# Single mutations in a minibinder against a protein E-like domain

The binder covers a mixed surface on a surface-adhesin protein E-like domain-containing protein from *Humidesulfovibrio mexicanus*. The site comprises a polar helical stretch, parts of several strands, and neighbouring loops that carry both polar and nonpolar side chains.

Target sequence: MSICAYQFLTVKCWTDISFYMKKIILSSFVVLGFAASAYAADWVHIGTTQEGSKVLVDKETIVRNGELVTFFERTDYSLKASERIKKNNKLDELPIISKSEMALNCKTKSIQQQRSLFYNADGVVIRTEPGVTMQTVVPGTIGEDEYKHLCVPKIK

Starting binder, 67 residues: SPIEELKEEIIRLYEKGDEESIQEALNLSQYLMQNKGVSLVQLLDYFEDKGQNDLARIVQAHFPFYG

The two are predicted to dock like this:
């Protein structure tokens, strides 16, 4: 049982303990890296819903693989939208923000919300929504705004 | 009006509760939004006004990009 790896980064527990301490440090650095990535997120406003909620895309999460684009979306809910979601989902608290994993097919002009997390004002997850199936982008909707920003790069 | 009748039919289909009827309710909701100029908010307002909060939740969750 080695205390040296836990208490004071010992050099004497070389291959197993020292290497384990380096892995722990790397794991902590990875956790800090995730926090740094969240701090370094680049949310770009791409549209506003009919109820006044702001929809943003994290530019740092955009991955392009052929015709498929994946990214994270954030919705900053208006009060009216927050109250609607709270009431219809019988939540104890207002959802202020949601973050969703998204897939967009630029060739078929179709979009999918894969998973969504809803957060209260304290940043605590209060609800998770499962994904929906891929759906054709409809003109005049937020889906069209996302398509225009991610699939049609030179339109102003 | 025809649009009002379709909104009432969506509620009736949802109230049947079987999987096929619920899917048809979603299909009619999509049809109204794609072809008849009905916004998602208008549908949600209608369903909520009729006390159909679960239907409103399901429609909103199924069509997150129509807002």

All structures and binding effects described here are computed, and none is measured in the laboratory. Each mutant is compared with the parent sequence, meaning the best design up to that point. Mutations are always in the binder.

## Helix 4 and the C-terminal tail

Against the parent sequence, the histidine 62 to glutamine mutant loses heavily on predicted affinity. His62, in helix 4, hydrogen-bonds through its backbone to target Gln135. Glutamine keeps that backbone, yet the mutant cannot be placed reliably on the target, so this bond alone does not explain the loss.

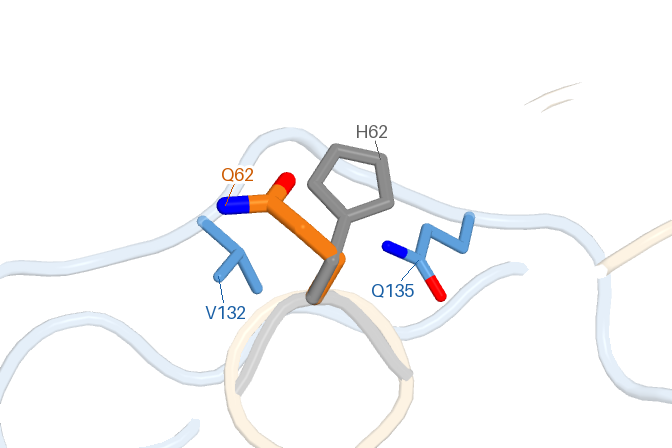
Histidine 62 to glutamine, overlaid on the parent pose near target Val132 and Gln135, with the old side chain gray, the new one orange and target residues blue. These views use one predicted model apiece and draw its polar contacts as dashes; the text goes by what most predictions agree on, which may be fewer bonds.

When alanine 56 is changed to lysine, modelled binding drops sharply. Ala56, also in helix 4, only grazes target Asn88, and the mutant has no dependable pose. A long, positive side chain may be hard to accommodate near target Arg84.

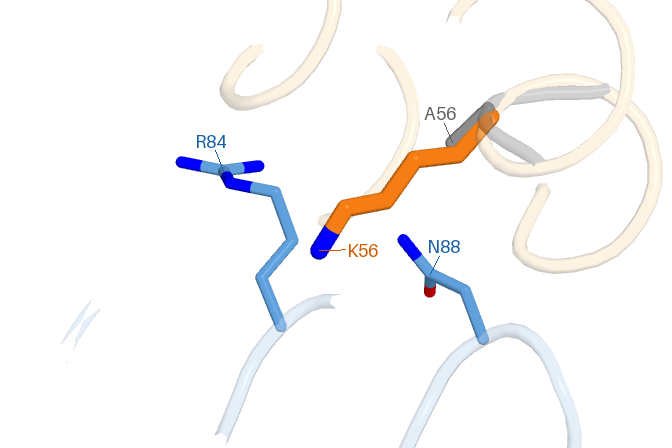
Alanine 56 to lysine, overlaid on the parent pose beside target Arg84 and Asn88.

Tyrosine 66 to isoleucine is predicted to be strongly affinity-reducing. The tyrosine, in the tail, rests against target Val138. Isoleucine is nonpolar but lacks the ring's reach and its hydroxyl, which may be why no clear binding mode emerges.

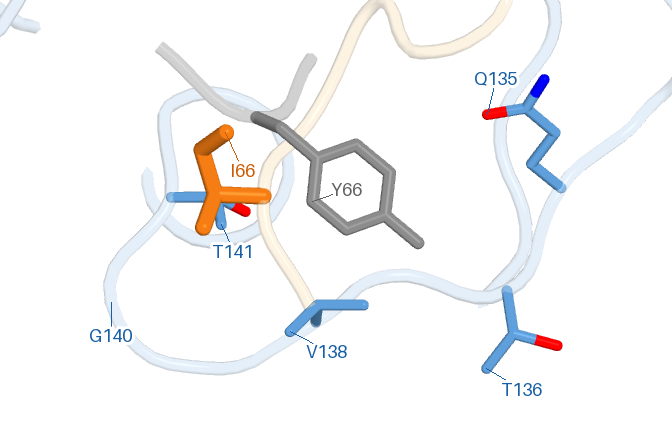
Tyrosine 66 to isoleucine, overlaid on the parent pose near target Thr136, Val138 and Thr141.

Once phenylalanine 65 becomes leucine, the binder is expected to grip far more loosely than the parent. Phe65 nestles against target Met102, Ile111, Gln112 and Gln113, while its backbone hydrogen-bonds to target Thr141, Ile142 and Gly143. The mutant's placement is uncertain. Leucine probably fills this space too poorly to hold the backbone in position.

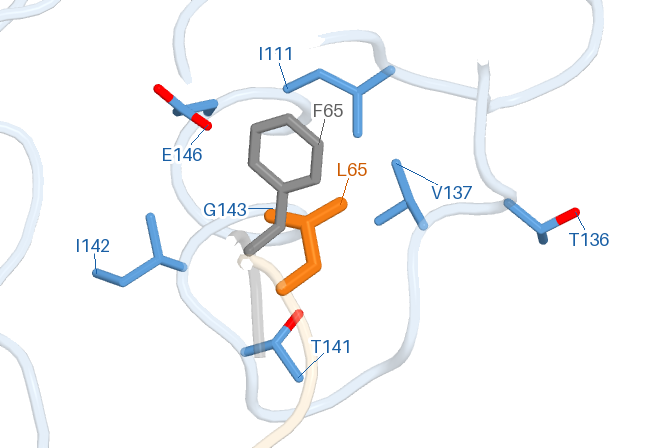
Phenylalanine 65 to leucine, overlaid on the parent pose near target Ile111, Thr141, Ile142 and Gly143.

## Helices 2 and 3 and their connecting loop

The glutamate 48 to isoleucine mutant falls far behind the parent in computed affinity. From helix 3, Glu48 lies against target Arg84 and Asn88, forming a salt bridge with the first and a hydrogen bond with the second. Isoleucine can make neither bond, a likely reason the complex becomes ill-defined.

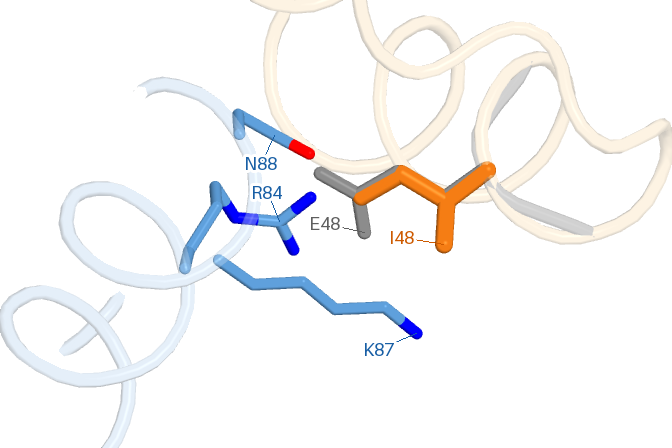
Glutamate 48 to isoleucine, overlaid on the parent pose beside target Arg84, Lys87 and Asn88.

With glutamine 34 changed to glutamate, predicted binding falls steeply. Gln34, in helix 2, leans on target Val138, and the mutant yields no trustworthy pose. The two side chains are nearly the same shape, which suggests that negative charge or the loss of a hydrogen-bond donor is costly here.

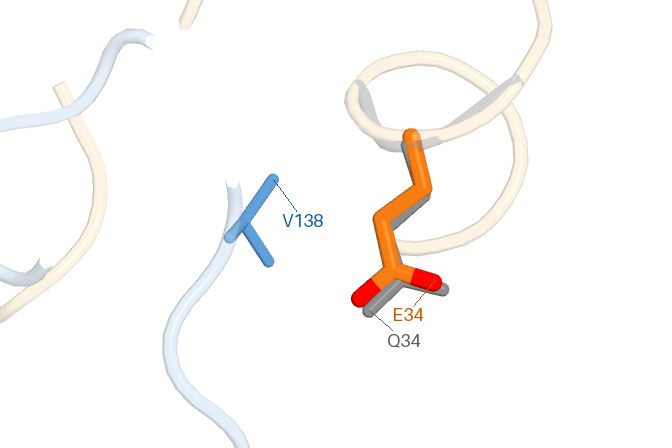
Glutamine 34 to glutamate, overlaid on the parent pose beside target Val138.

Leucine 44 to methionine is computed to reduce affinity greatly. Leu44, in helix 3, lies along target Arg84, whose hydrocarbon stem can offer a nonpolar surface. Methionine keeps the nonpolar character but is longer and more flexible, and the mutant finds no convincing position.

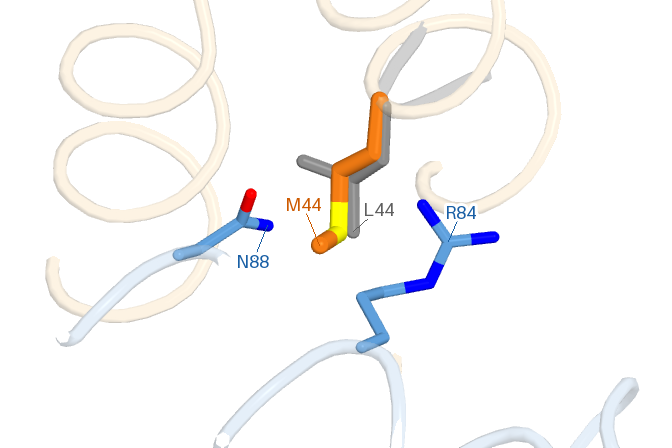
Leucine 44 to methionine, overlaid on the parent pose near target Arg84 and Asn88.

After serine 39 is replaced by asparagine, the expected grip is much weaker. Ser39, in the loop before helix 3, hydrogen-bonds to target Gln50. Asparagine also forms hydrogen bonds, but its amide extends farther and may not suit the spacing. The mutant's orientation is unresolved.

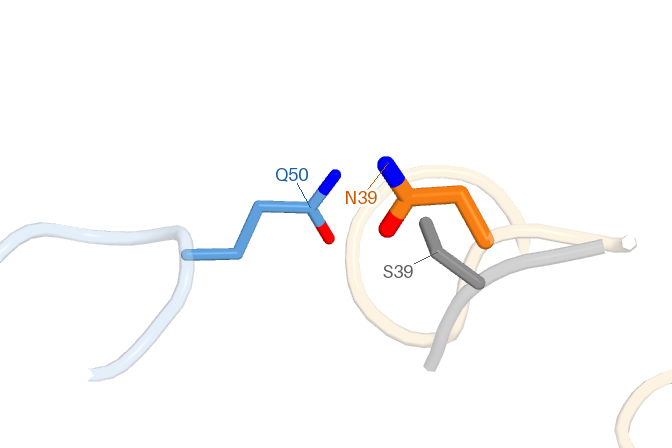
Serine 39 to asparagine, overlaid on the parent pose beside target Gln50.

## In and just after helix 4

Relative to the parent, phenylalanine 63 to threonine loses by a wide margin in the model. Phe63, at the start of the tail, only brushes target Gln135, too little to explain why the mutant lacks a reliable pose. The ring may instead support the binder's own shape.

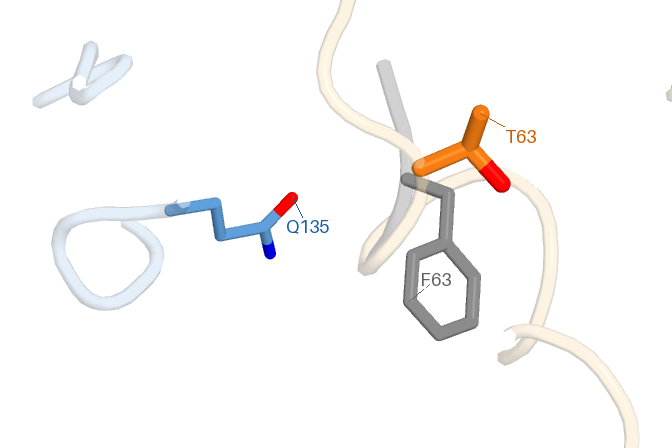
Phenylalanine 63 to threonine, overlaid on the parent pose beside target Gln135.

On changing arginine 57 to leucine, modelled binding declines severely. Arg57 reaches from helix 4 to target Asn88 and Asn89, close to the like charge of target Arg127. Leucine would remove that repulsion, but the predicted complex is doubtful. A long, polar side chain seems to matter more than relief of the charge conflict.

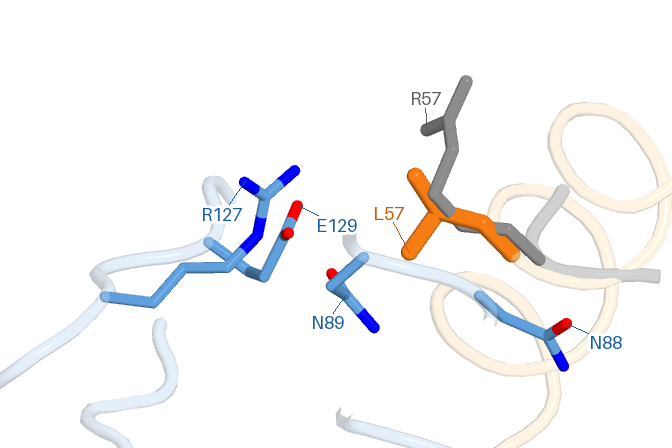
Arginine 57 to leucine, with target Asn88, Asn89, Arg127 and Glu129.

## Helix 3 opposite target Arg84

Glutamate 48 to aspartate is strongly affinity-reducing in the prediction. The negative charge remains, but on a side chain shorter by a methylene, and no secure pose results. Together with the isoleucine mutant, this suggests that bonding to target Arg84 and Asn88 takes both the carboxylate and the reach of glutamate.

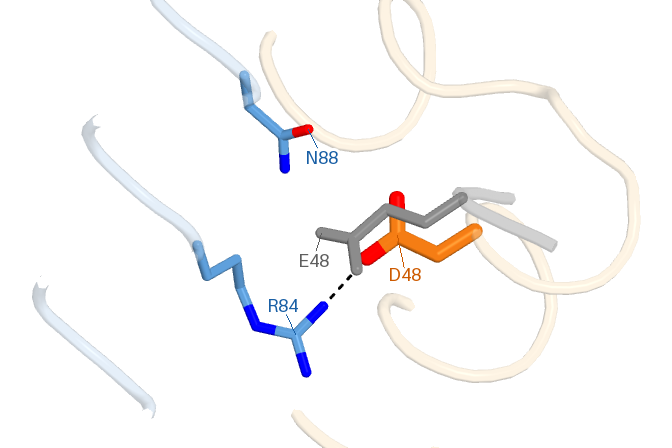
Glutamate 48 to aspartate, with target Arg84 and Asn88.

Once leucine 44 becomes isoleucine, the binder is predicted to hold the target far less tightly. The contact with target Arg84 gives way to an uncertain arrangement. Isoleucine has the same size but branches next to the backbone, which alters its surface and generally suits helices less well.

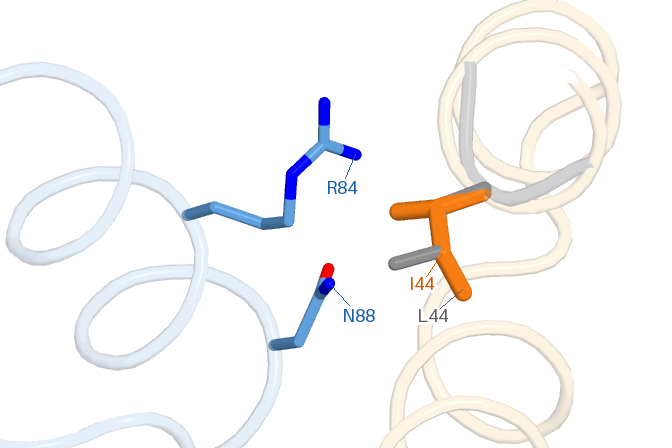
Leucine 44 to isoleucine, overlaid on the parent pose near target Arg84 and Asn88.

The leucine 44 to asparagine mutant trails the parent badly on predicted affinity. Asparagine roughly copies the branching of leucine but presents a polar amide to target Arg84, and the binder's position is again unclear. With methionine and isoleucine faring similarly, the site appears to need both the shape and the nonpolar character of leucine.

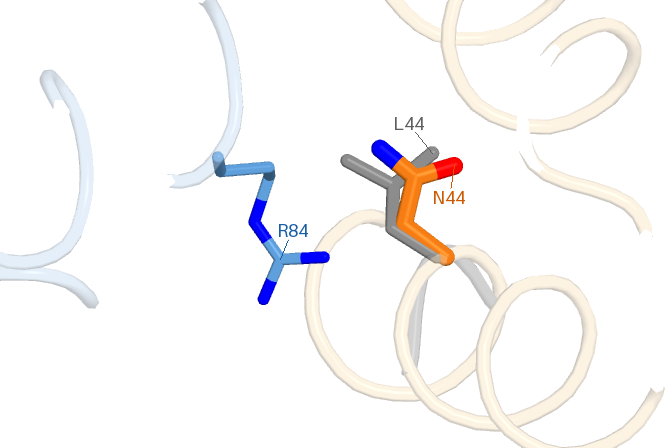
Leucine 44 to asparagine, overlaid on the parent pose beside target Arg84.

## The loop facing target Gln50

When serine 39 is changed to leucine, computed binding drops. The hydrogen bond to target Gln50 is reduced to a glancing contact, and the binder adopts a different pose. As with asparagine, the side chain may be too large for this position. The starting design remains the parent.

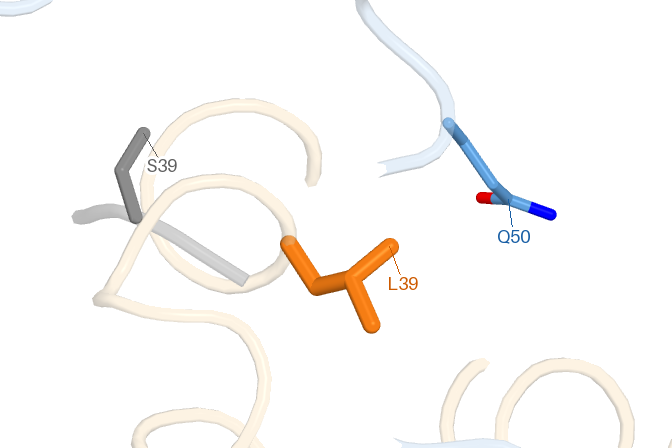
Serine 39 to leucine beside target Gln50, with the parent binder overlaid on the mutant's pose.

Serine 39 to threonine is predicted to be affinity-enhancing. Thr39 sits against target Gln50 in place of the serine's hydrogen bond, and the backbone bond between binder Phe65 and target Ile142 is lost. The gain may come from the added methyl group, which offers contact surface while the residue stays small and keeps a hydroxyl. This mutant becomes the parent sequence.

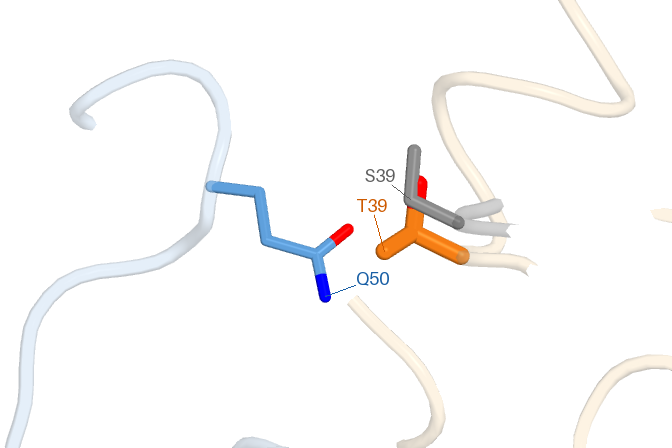
Serine 39 to threonine, with target Gln50.

## Helix 2 and the tail along target Gln135 to Val138

Once glutamine 30 becomes alanine, the binder is expected to grip much more tightly than the Thr39 parent. Either residue at this helix 2 position makes only faint contact with target Gln135, and the differences lie nearby. Binder Gln34 gains a hydrogen bond to target Gln135, and binder Tyr66 gains one to the backbone of target Thr136. Binder His62 gives up its backbone bond to target Gln135 and settles against target Val132.

The smaller, helix-favoring alanine plausibly lets its neighbours fit this target loop more closely. Ala30 is carried forward with Thr39 in the new parent sequence.

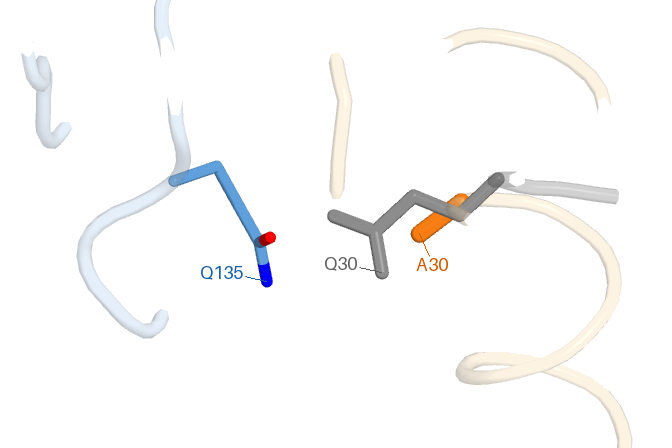
Glutamine 30 to alanine, with target Gln135.

Against this parent, glutamine 34 to valine loses heavily on modelled affinity. Gln34 hydrogen-bonds to target Gln135 and lies against target Thr136 and Val138, whereas valine just skims Val138. Binder His62 returns to its backbone bond with target Gln135, and binder Pro64 replaces it against target Val132. Considered with the glutamate mutant, this points to a need for a long, neutral hydrogen-bonding side chain.

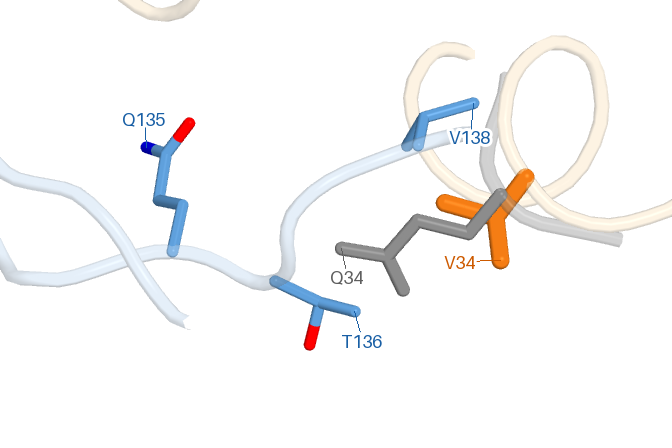
Glutamine 34 to valine, with target Gln135, Thr136 and Val138.

With tyrosine 66 changed to serine, predicted binding falls drastically. In the parent, Tyr66 hydrogen-bonds to the backbone of target Thr136 and rests on target Val138 and Thr141, while the mutant cannot be positioned with confidence. Serine offers only a hydroxyl and isoleucine only nonpolar bulk, so the site probably needs the full length and ring of tyrosine.

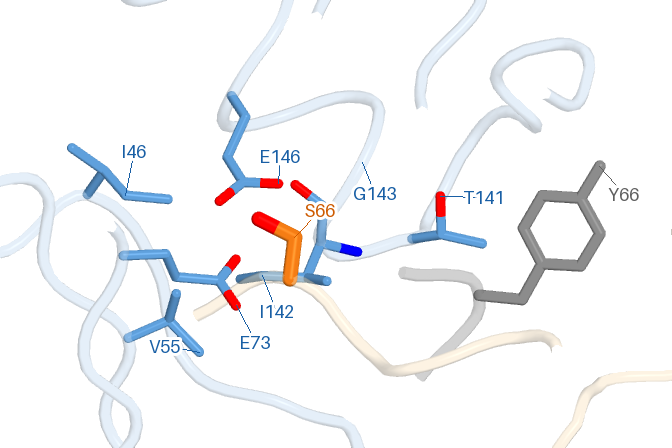
Tyrosine 66 to serine, overlaid on the parent pose near target Thr141, Ile142 and Gly143.

## The whole interface

The best design overall combines serine 39 to threonine with glutamine 30 to alanine. It is predicted to bind far better than the starting design, with a confidently modelled interface.

Final binder: SPIEELKEEIIRLYEKGDEESIQEALNLSAYLMQNKGVTLVQLLDYFEDKGQNDLARIVQAHFPFYG

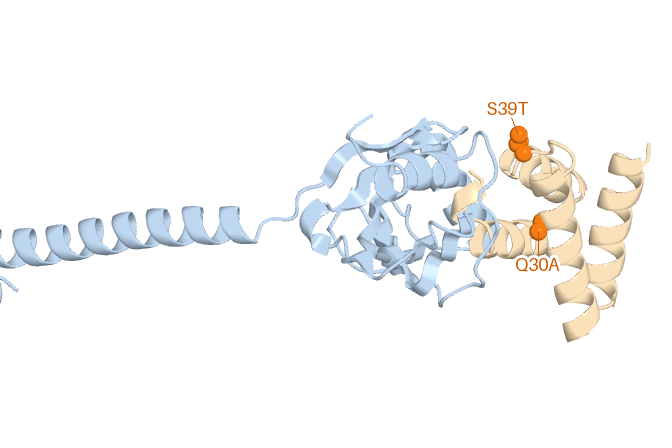
The final complex, with the target pale blue, the binder pale orange and the side chains of binder Ala30 and Thr39 as orange spheres.

At the target's polar helical stretch, the predictions favor binder Glu48 bonding to target Arg84 and Asn88, Leu44 lying along target Arg84, and Arg57 reaching target Asn88 and Asn89. Binder Asp45 adds a salt bridge to target Arg84 and binder Asn53 a hydrogen bond to target Asn88, although neither is tested by mutation.

In the tail, they favor aromatic rings. Phe65 rests against target Ile111, Gln112, Gln113 and Gln135, Tyr66 spans target Thr136, Val138 and Thr141, and Phe63 meets target Gln135, with His62 just before it against target Val132. The tail's backbone also hydrogen-bonds to target Thr141, Ile142 and Gly143. Elsewhere, the preference is for a neutral glutamine at binder position 34, a small alanine at 30, and threonine at 39 against target Gln50.

The predictions disfavor replacing these rings with smaller or nonaromatic side chains, shortening or neutralizing Glu48, and exchanging Leu44 even for similar residues. They also weigh against glutamate or valine at 34, lysine at 56, leucine at 57, and side chains as large as asparagine or leucine at 39.